Mutating a minibinder against a WXG100 family protein

The target was a WXG100 family type VII secretion target from Planctomycetota.

Target sequence: MKDWDLNTFVAKLEMSLKKFRVTLAAVETQWNDDAYRRYQEKHLAPIEPNVRKMLDAIAKLNEVLIAAERDCGSEEKGYR

Starting minibinder: MEEPSEEYREEIEEILEVIRKPSRKMLKSAVNLAKHFTKRKGKKKPKTRSNMIKLMKILKEIHKIIDEIIN

All structures and binding effects were predicted by computer, not measured.

1. The first mutant was L16A/S23I/M52E/I58V. In the starting binder, which served as the reference, L16 grazed target L61 and S23 grazed target M54. M52 lay against target V27, W31 and Y39, and I58 against target S16, K19 and F20. This mutant was predicted to lose much of its affinity, and no reliable binding mode emerged. Placing a charge among M52's nonpolar and aromatic partners was a plausible cause, although no mutation was isolated.

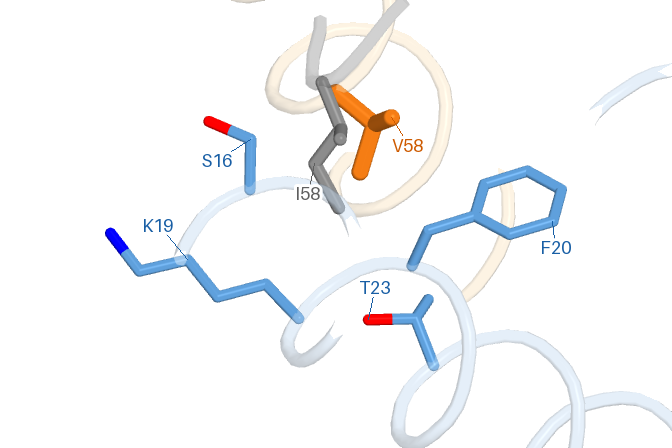
I58V overlaid on the reference pose near target S16, K19, F20 and T23, with the old side chain gray, the new one orange and target residues blue. Each close-up shows one of several predicted models, with close polar atoms joined by dashes; some don't hold up in repeat predictions, and the text doesn't count them.

2. S29T altered a first-helix serine that touched target I47. Computed binding strength was higher than for the reference. Threonine kept that contact and also reached target H43, while binder N32 lost touch with H43 and binder I62 with target V51. The added methyl group probably filled the space better. S29T became the reference.

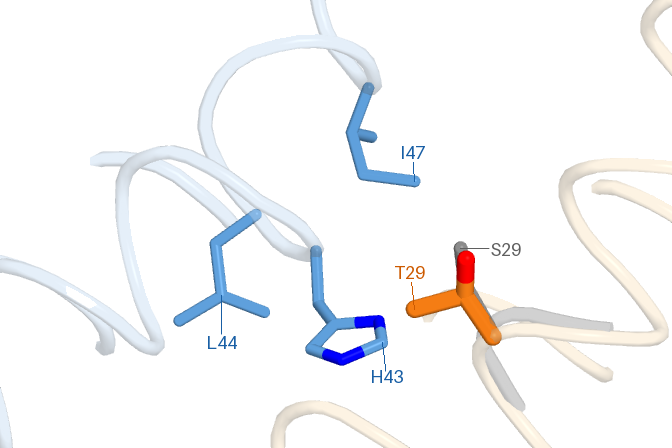
S29T beside target H43, L44 and I47.

3. M26V/N32S/K44L/M56L came next. M26 had contacted target V51 and M54, N32 had leaned on and hydrogen-bonded to target Y39, loop residue K44 had touched target W31, and M56 had no steady partner. Together, the mutations severely impaired predicted binding. V26 only brushed target I47 and M54, S32 kept just the hydrogen bond, L44 still met W31, and L56 made no lasting contact. Binder H36 replaced F37 against target W31 and Y39, and binder M52 lost Y39. Shorter side chains at 26 and 32 may have loosened the fit.

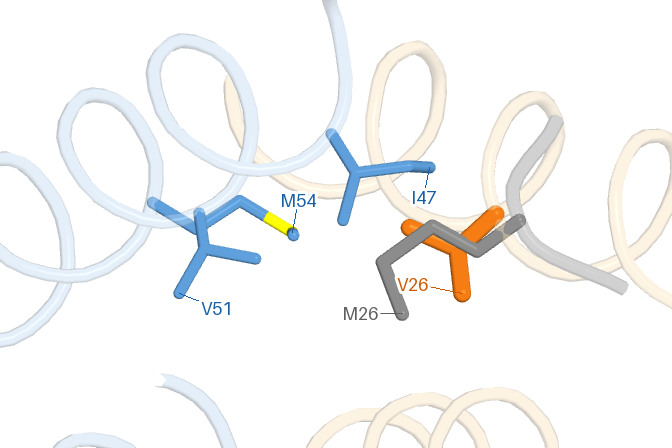
M26V with target I47, V51 and M54.

4. M52L changed the second-helix methionine resting on target V27, W31 and Y39. The modelled outcome was a steep decline in binding. Leucine retained V27 and W31 but missed Y39, and binder T48 lost its packing against W31. Methionine's longer, flexible chain apparently spanned this aromatic patch in a way that branched leucine could not.

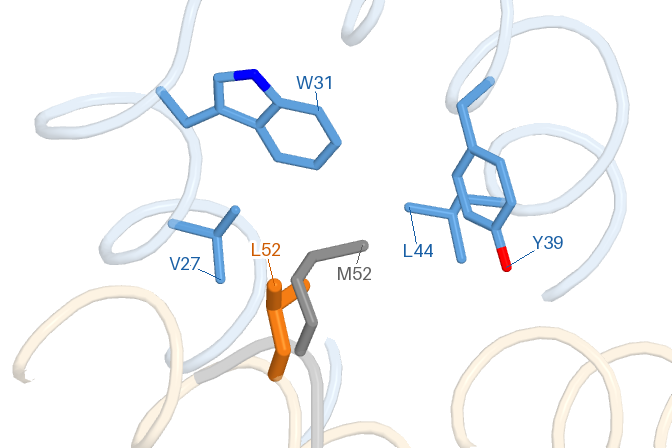
M52L among target V27, W31, Y39 and L44.

5. E68A shortened a glutamate near the binder's C-terminus that lay against target F9. The mutant was classed as strongly affinity-lowering in the prediction. Alanine still touched F9, and binder N51 gained a hydrogen bond to target Q30, so the contacts did not explain the drop.

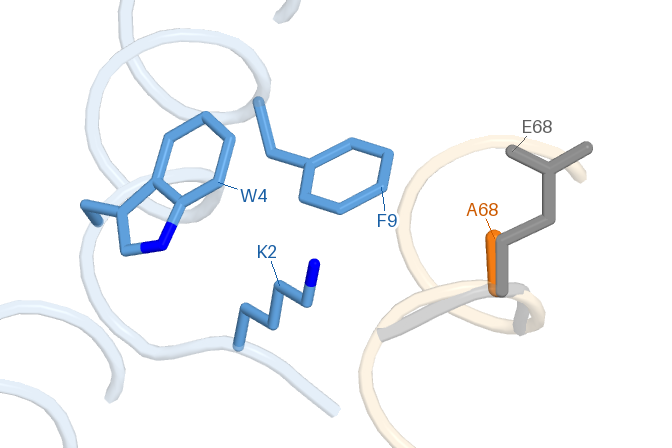
E68A near target K2, W4 and F9.

6. I58E put an acid in place of the isoleucine nestled against target S16, K19 and F20. Predicted affinity fell far below the reference, and the binder could not be placed with confidence. Although glutamate might have paired with K19, losing hydrophobic cover for F20 and partly burying a charge probably cost more.

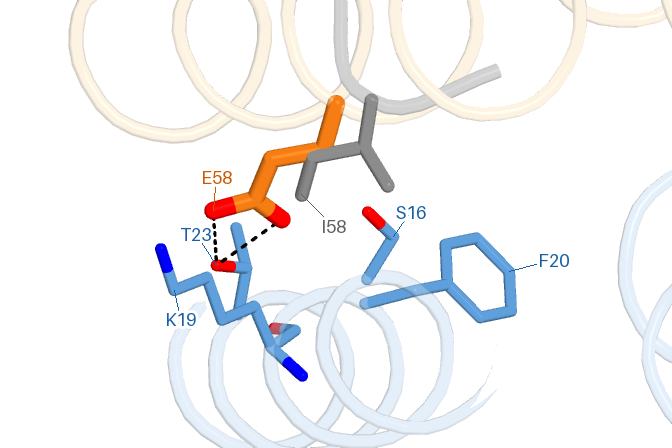
I58E facing target S16, K19, F20 and T23.

7. M26I replaced the first-helix methionine that contacted target V51 and M54. This mutant was expected to gain affinity. Isoleucine settled against target I47 instead, while binder P22 picked up target K53 and binder I62 regained target V51. A compact hydrophobic side chain, still larger than the valine of mutant 3, may have let the helices seat better. M26I joined S29T in the reference.

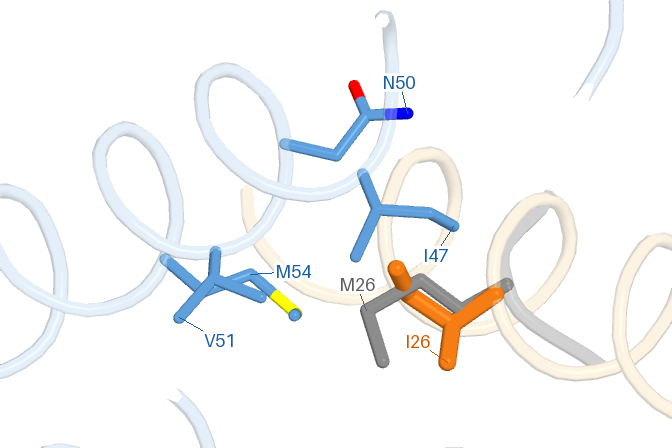
M26I with target I47, N50, V51 and M54.

8. In E11F/K25R/L59D/E68S, the original E11 had touched target V64, K25 had skimmed target N50, L59 had met target F20 and I47, and E68 had met target F9. Modelled binding looked far weaker than for the reference, with no dependable arrangement of the complex. Aspartate between L59's hydrophobic partners was a likely liability, and shortening E68 had already scored poorly alone, but the effects could not be separated.

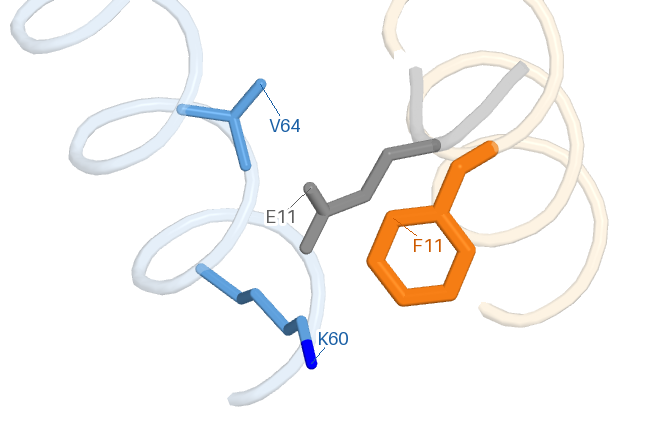
E11F overlaid on the reference pose near target K60 and V64.

9. N32P/T48V/L55Y/I66V involved both helices. N32 had hydrogen-bonded to target Y39, T48 had touched target W31, L55 had sat against target F20, T23 and L24, and I66 against target L13 and M54. The combination greatly impaired predicted binding and left the complex uncertain. Proline could have disrupted the first helix, and tyrosine could have crowded the space that held leucine, though neither was tested alone.

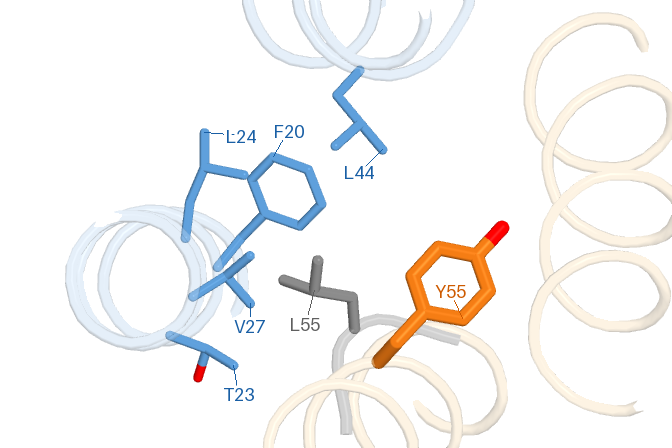
L55Y overlaid on the reference pose among target F20, T23, L24, V27 and L44.

10. N32S, previously part of mutant 3, shortened the asparagine that both rested on and hydrogen-bonded to target Y39. The computed result was a decline in binding. Serine preserved the hydrogen bond but not the packing, and binder M52 again lost Y39. A new hydrogen bond from binder T29 to the backbone of target H43 did not compensate, suggesting that covering the Y39 ring mattered.

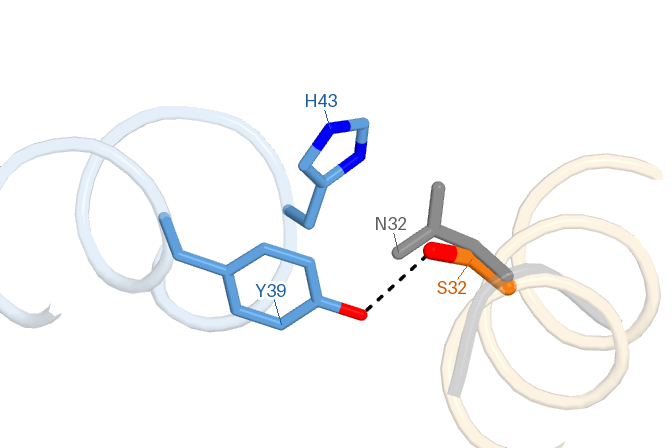
N32S beside target Y39 and H43.

11. P4L/E7S/K44I/L55I changed P4 and E7, which had no steady target partners, along with K44, which touched target W31, and L55, which contacted target F20, T23 and L24. The prediction marked this mutant as affinity-enhancing. L4 reached target C72, S7 remained uninvolved, I44 let go of W31, and I55 kept leucine's partners. Binder Y8, I15 and N51 gained contact with target C72, V64 and T23, respectively. Extended hydrophobic contact near the binder's N-terminus may have helped, but no single mutation could be credited. All four were carried into the reference.

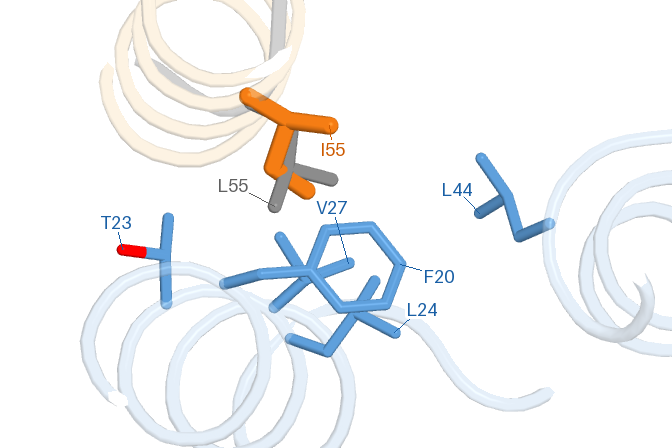
L55I among target F20, T23, L24, V27 and L44.

12. R40N altered a loop arginine with no lasting target contact. Predicted affinity showed little departure from the reference. Asparagine also stayed clear of the target, consistent with a position outside the interface. The mutation was not kept.

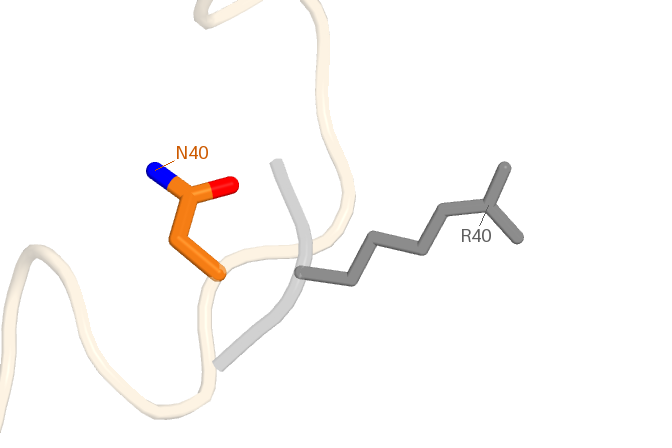
R40N, with no target residue close enough to be drawn.

13. H36F replaced a first-helix histidine that had no steady partner on the target. The mutant was predicted to lose affinity. F36 lay against target W31 and Y39, but binder F37 lost those same partners, and binder I15 lost target V64. Despite gains at binder T29 and L33, the new ring seemed to displace its neighbor rather than add to it.

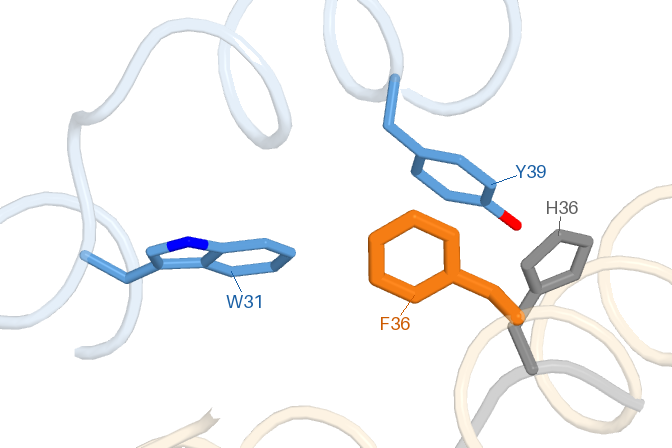
H36F near target W31 and Y39.

14. I62V trimmed a second-helix isoleucine touching target L13, S16 and V51. Computed binding strength was about level with the reference. Valine retained only L13, while binder I44 gained target W31. The L13 contact may have been the one that mattered most here. The reference kept I62.

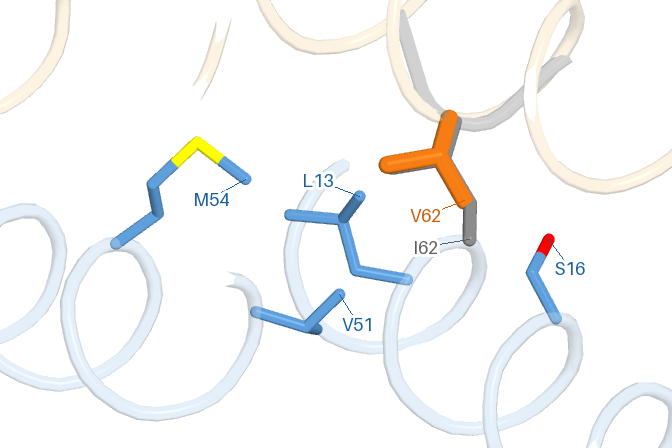
I62V with target L13, S16, V51 and M54.

15. Y8S/E11D/I66F/E68I changed both ends of the binder. Y8 had covered target A67, A68, D71 and C72 and hydrogen-bonded to D71. E11 had touched target V64, I66 target L13 and M54, and E68 target F9. These mutations sharply impaired modelled binding. S8 only grazed V64, D11 lost steady contact, and binder L4 and I15 lost target C72 and V64. F66 added target I58 to its partners, and I68 still met F9. Removing the tyrosine plausibly released this end of the first helix, although the other mutations may have contributed.

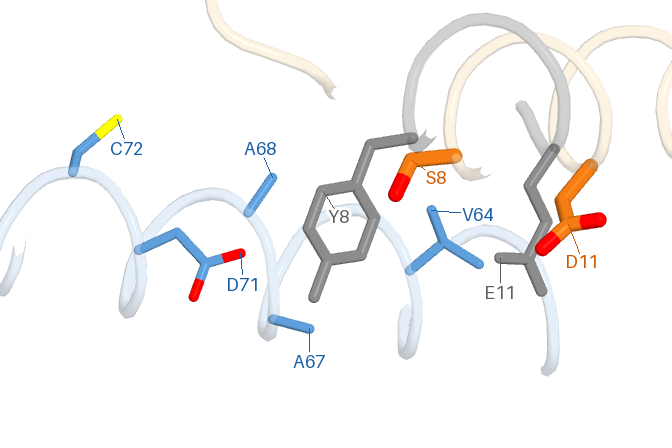
Y8S and E11D facing target V64, A67, A68, D71 and C72.

16. M52L was tried on the updated reference, where the methionine still contacted target V27, W31 and Y39. The predicted outcome was a decline in binding, milder than in mutant 4. Leucine again missed Y39. Binder F37 also lost Y39 and binder I26 lost target I47, though binder T29 gained target H43. The repeat supported the idea that methionine's reach suited this site.

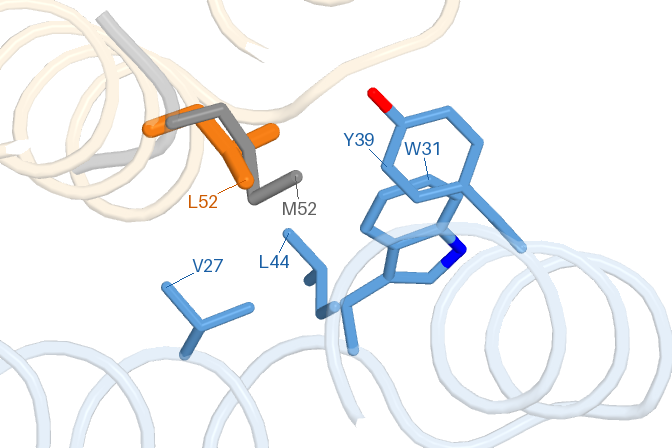
M52L in the updated reference, among target V27, W31, Y39 and L44.

The best design overall was mutant 11, carrying P4L/E7S/M26I/S29T/K44I/L55I. It was predicted to bind far better than the starting binder, with a confidently modelled interface.

Final sequence: MEELSESYREEIEEILEVIRKPSRKILKTAVNLAKHFTKRKGKIKPKTRSNMIKIMKILKEIHKIIDEIIN

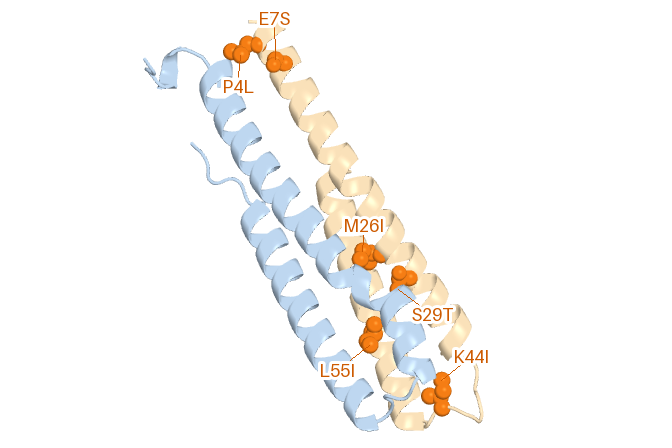
The final complex, with the target pale blue, the binder pale orange and side chains that differ from the start as orange spheres.

The predictions favored two helices presenting a long, mostly hydrophobic face. On the binder's first helix, L4 and Y8 covered the region around target C72, I12, I15 and I19 followed the target's helix from L65 to M54, and branched I26 and T29 fitted against target I47. On the second helix, medium-sized aliphatic residues at 55, 58, 59, 62, 65, 66 and 69 lined the surface around target F9, L13 and F20, with valine tolerated at 62. Binder T48 and N51 supplied hydrogen bonds to target Q30. Around target W31 and Y39, the predictions favored a flexible methionine at binder position 52, asparagine at 32 and a phenylalanine at 37 without a competing one at 36. They disfavored leucine at 52, serine at 32, glutamate at 58 and, for unclear reasons, alanine in place of E68. Combined mutants also cautioned, less conclusively, against acids at 52 or 59 and against removing the ring at position 8.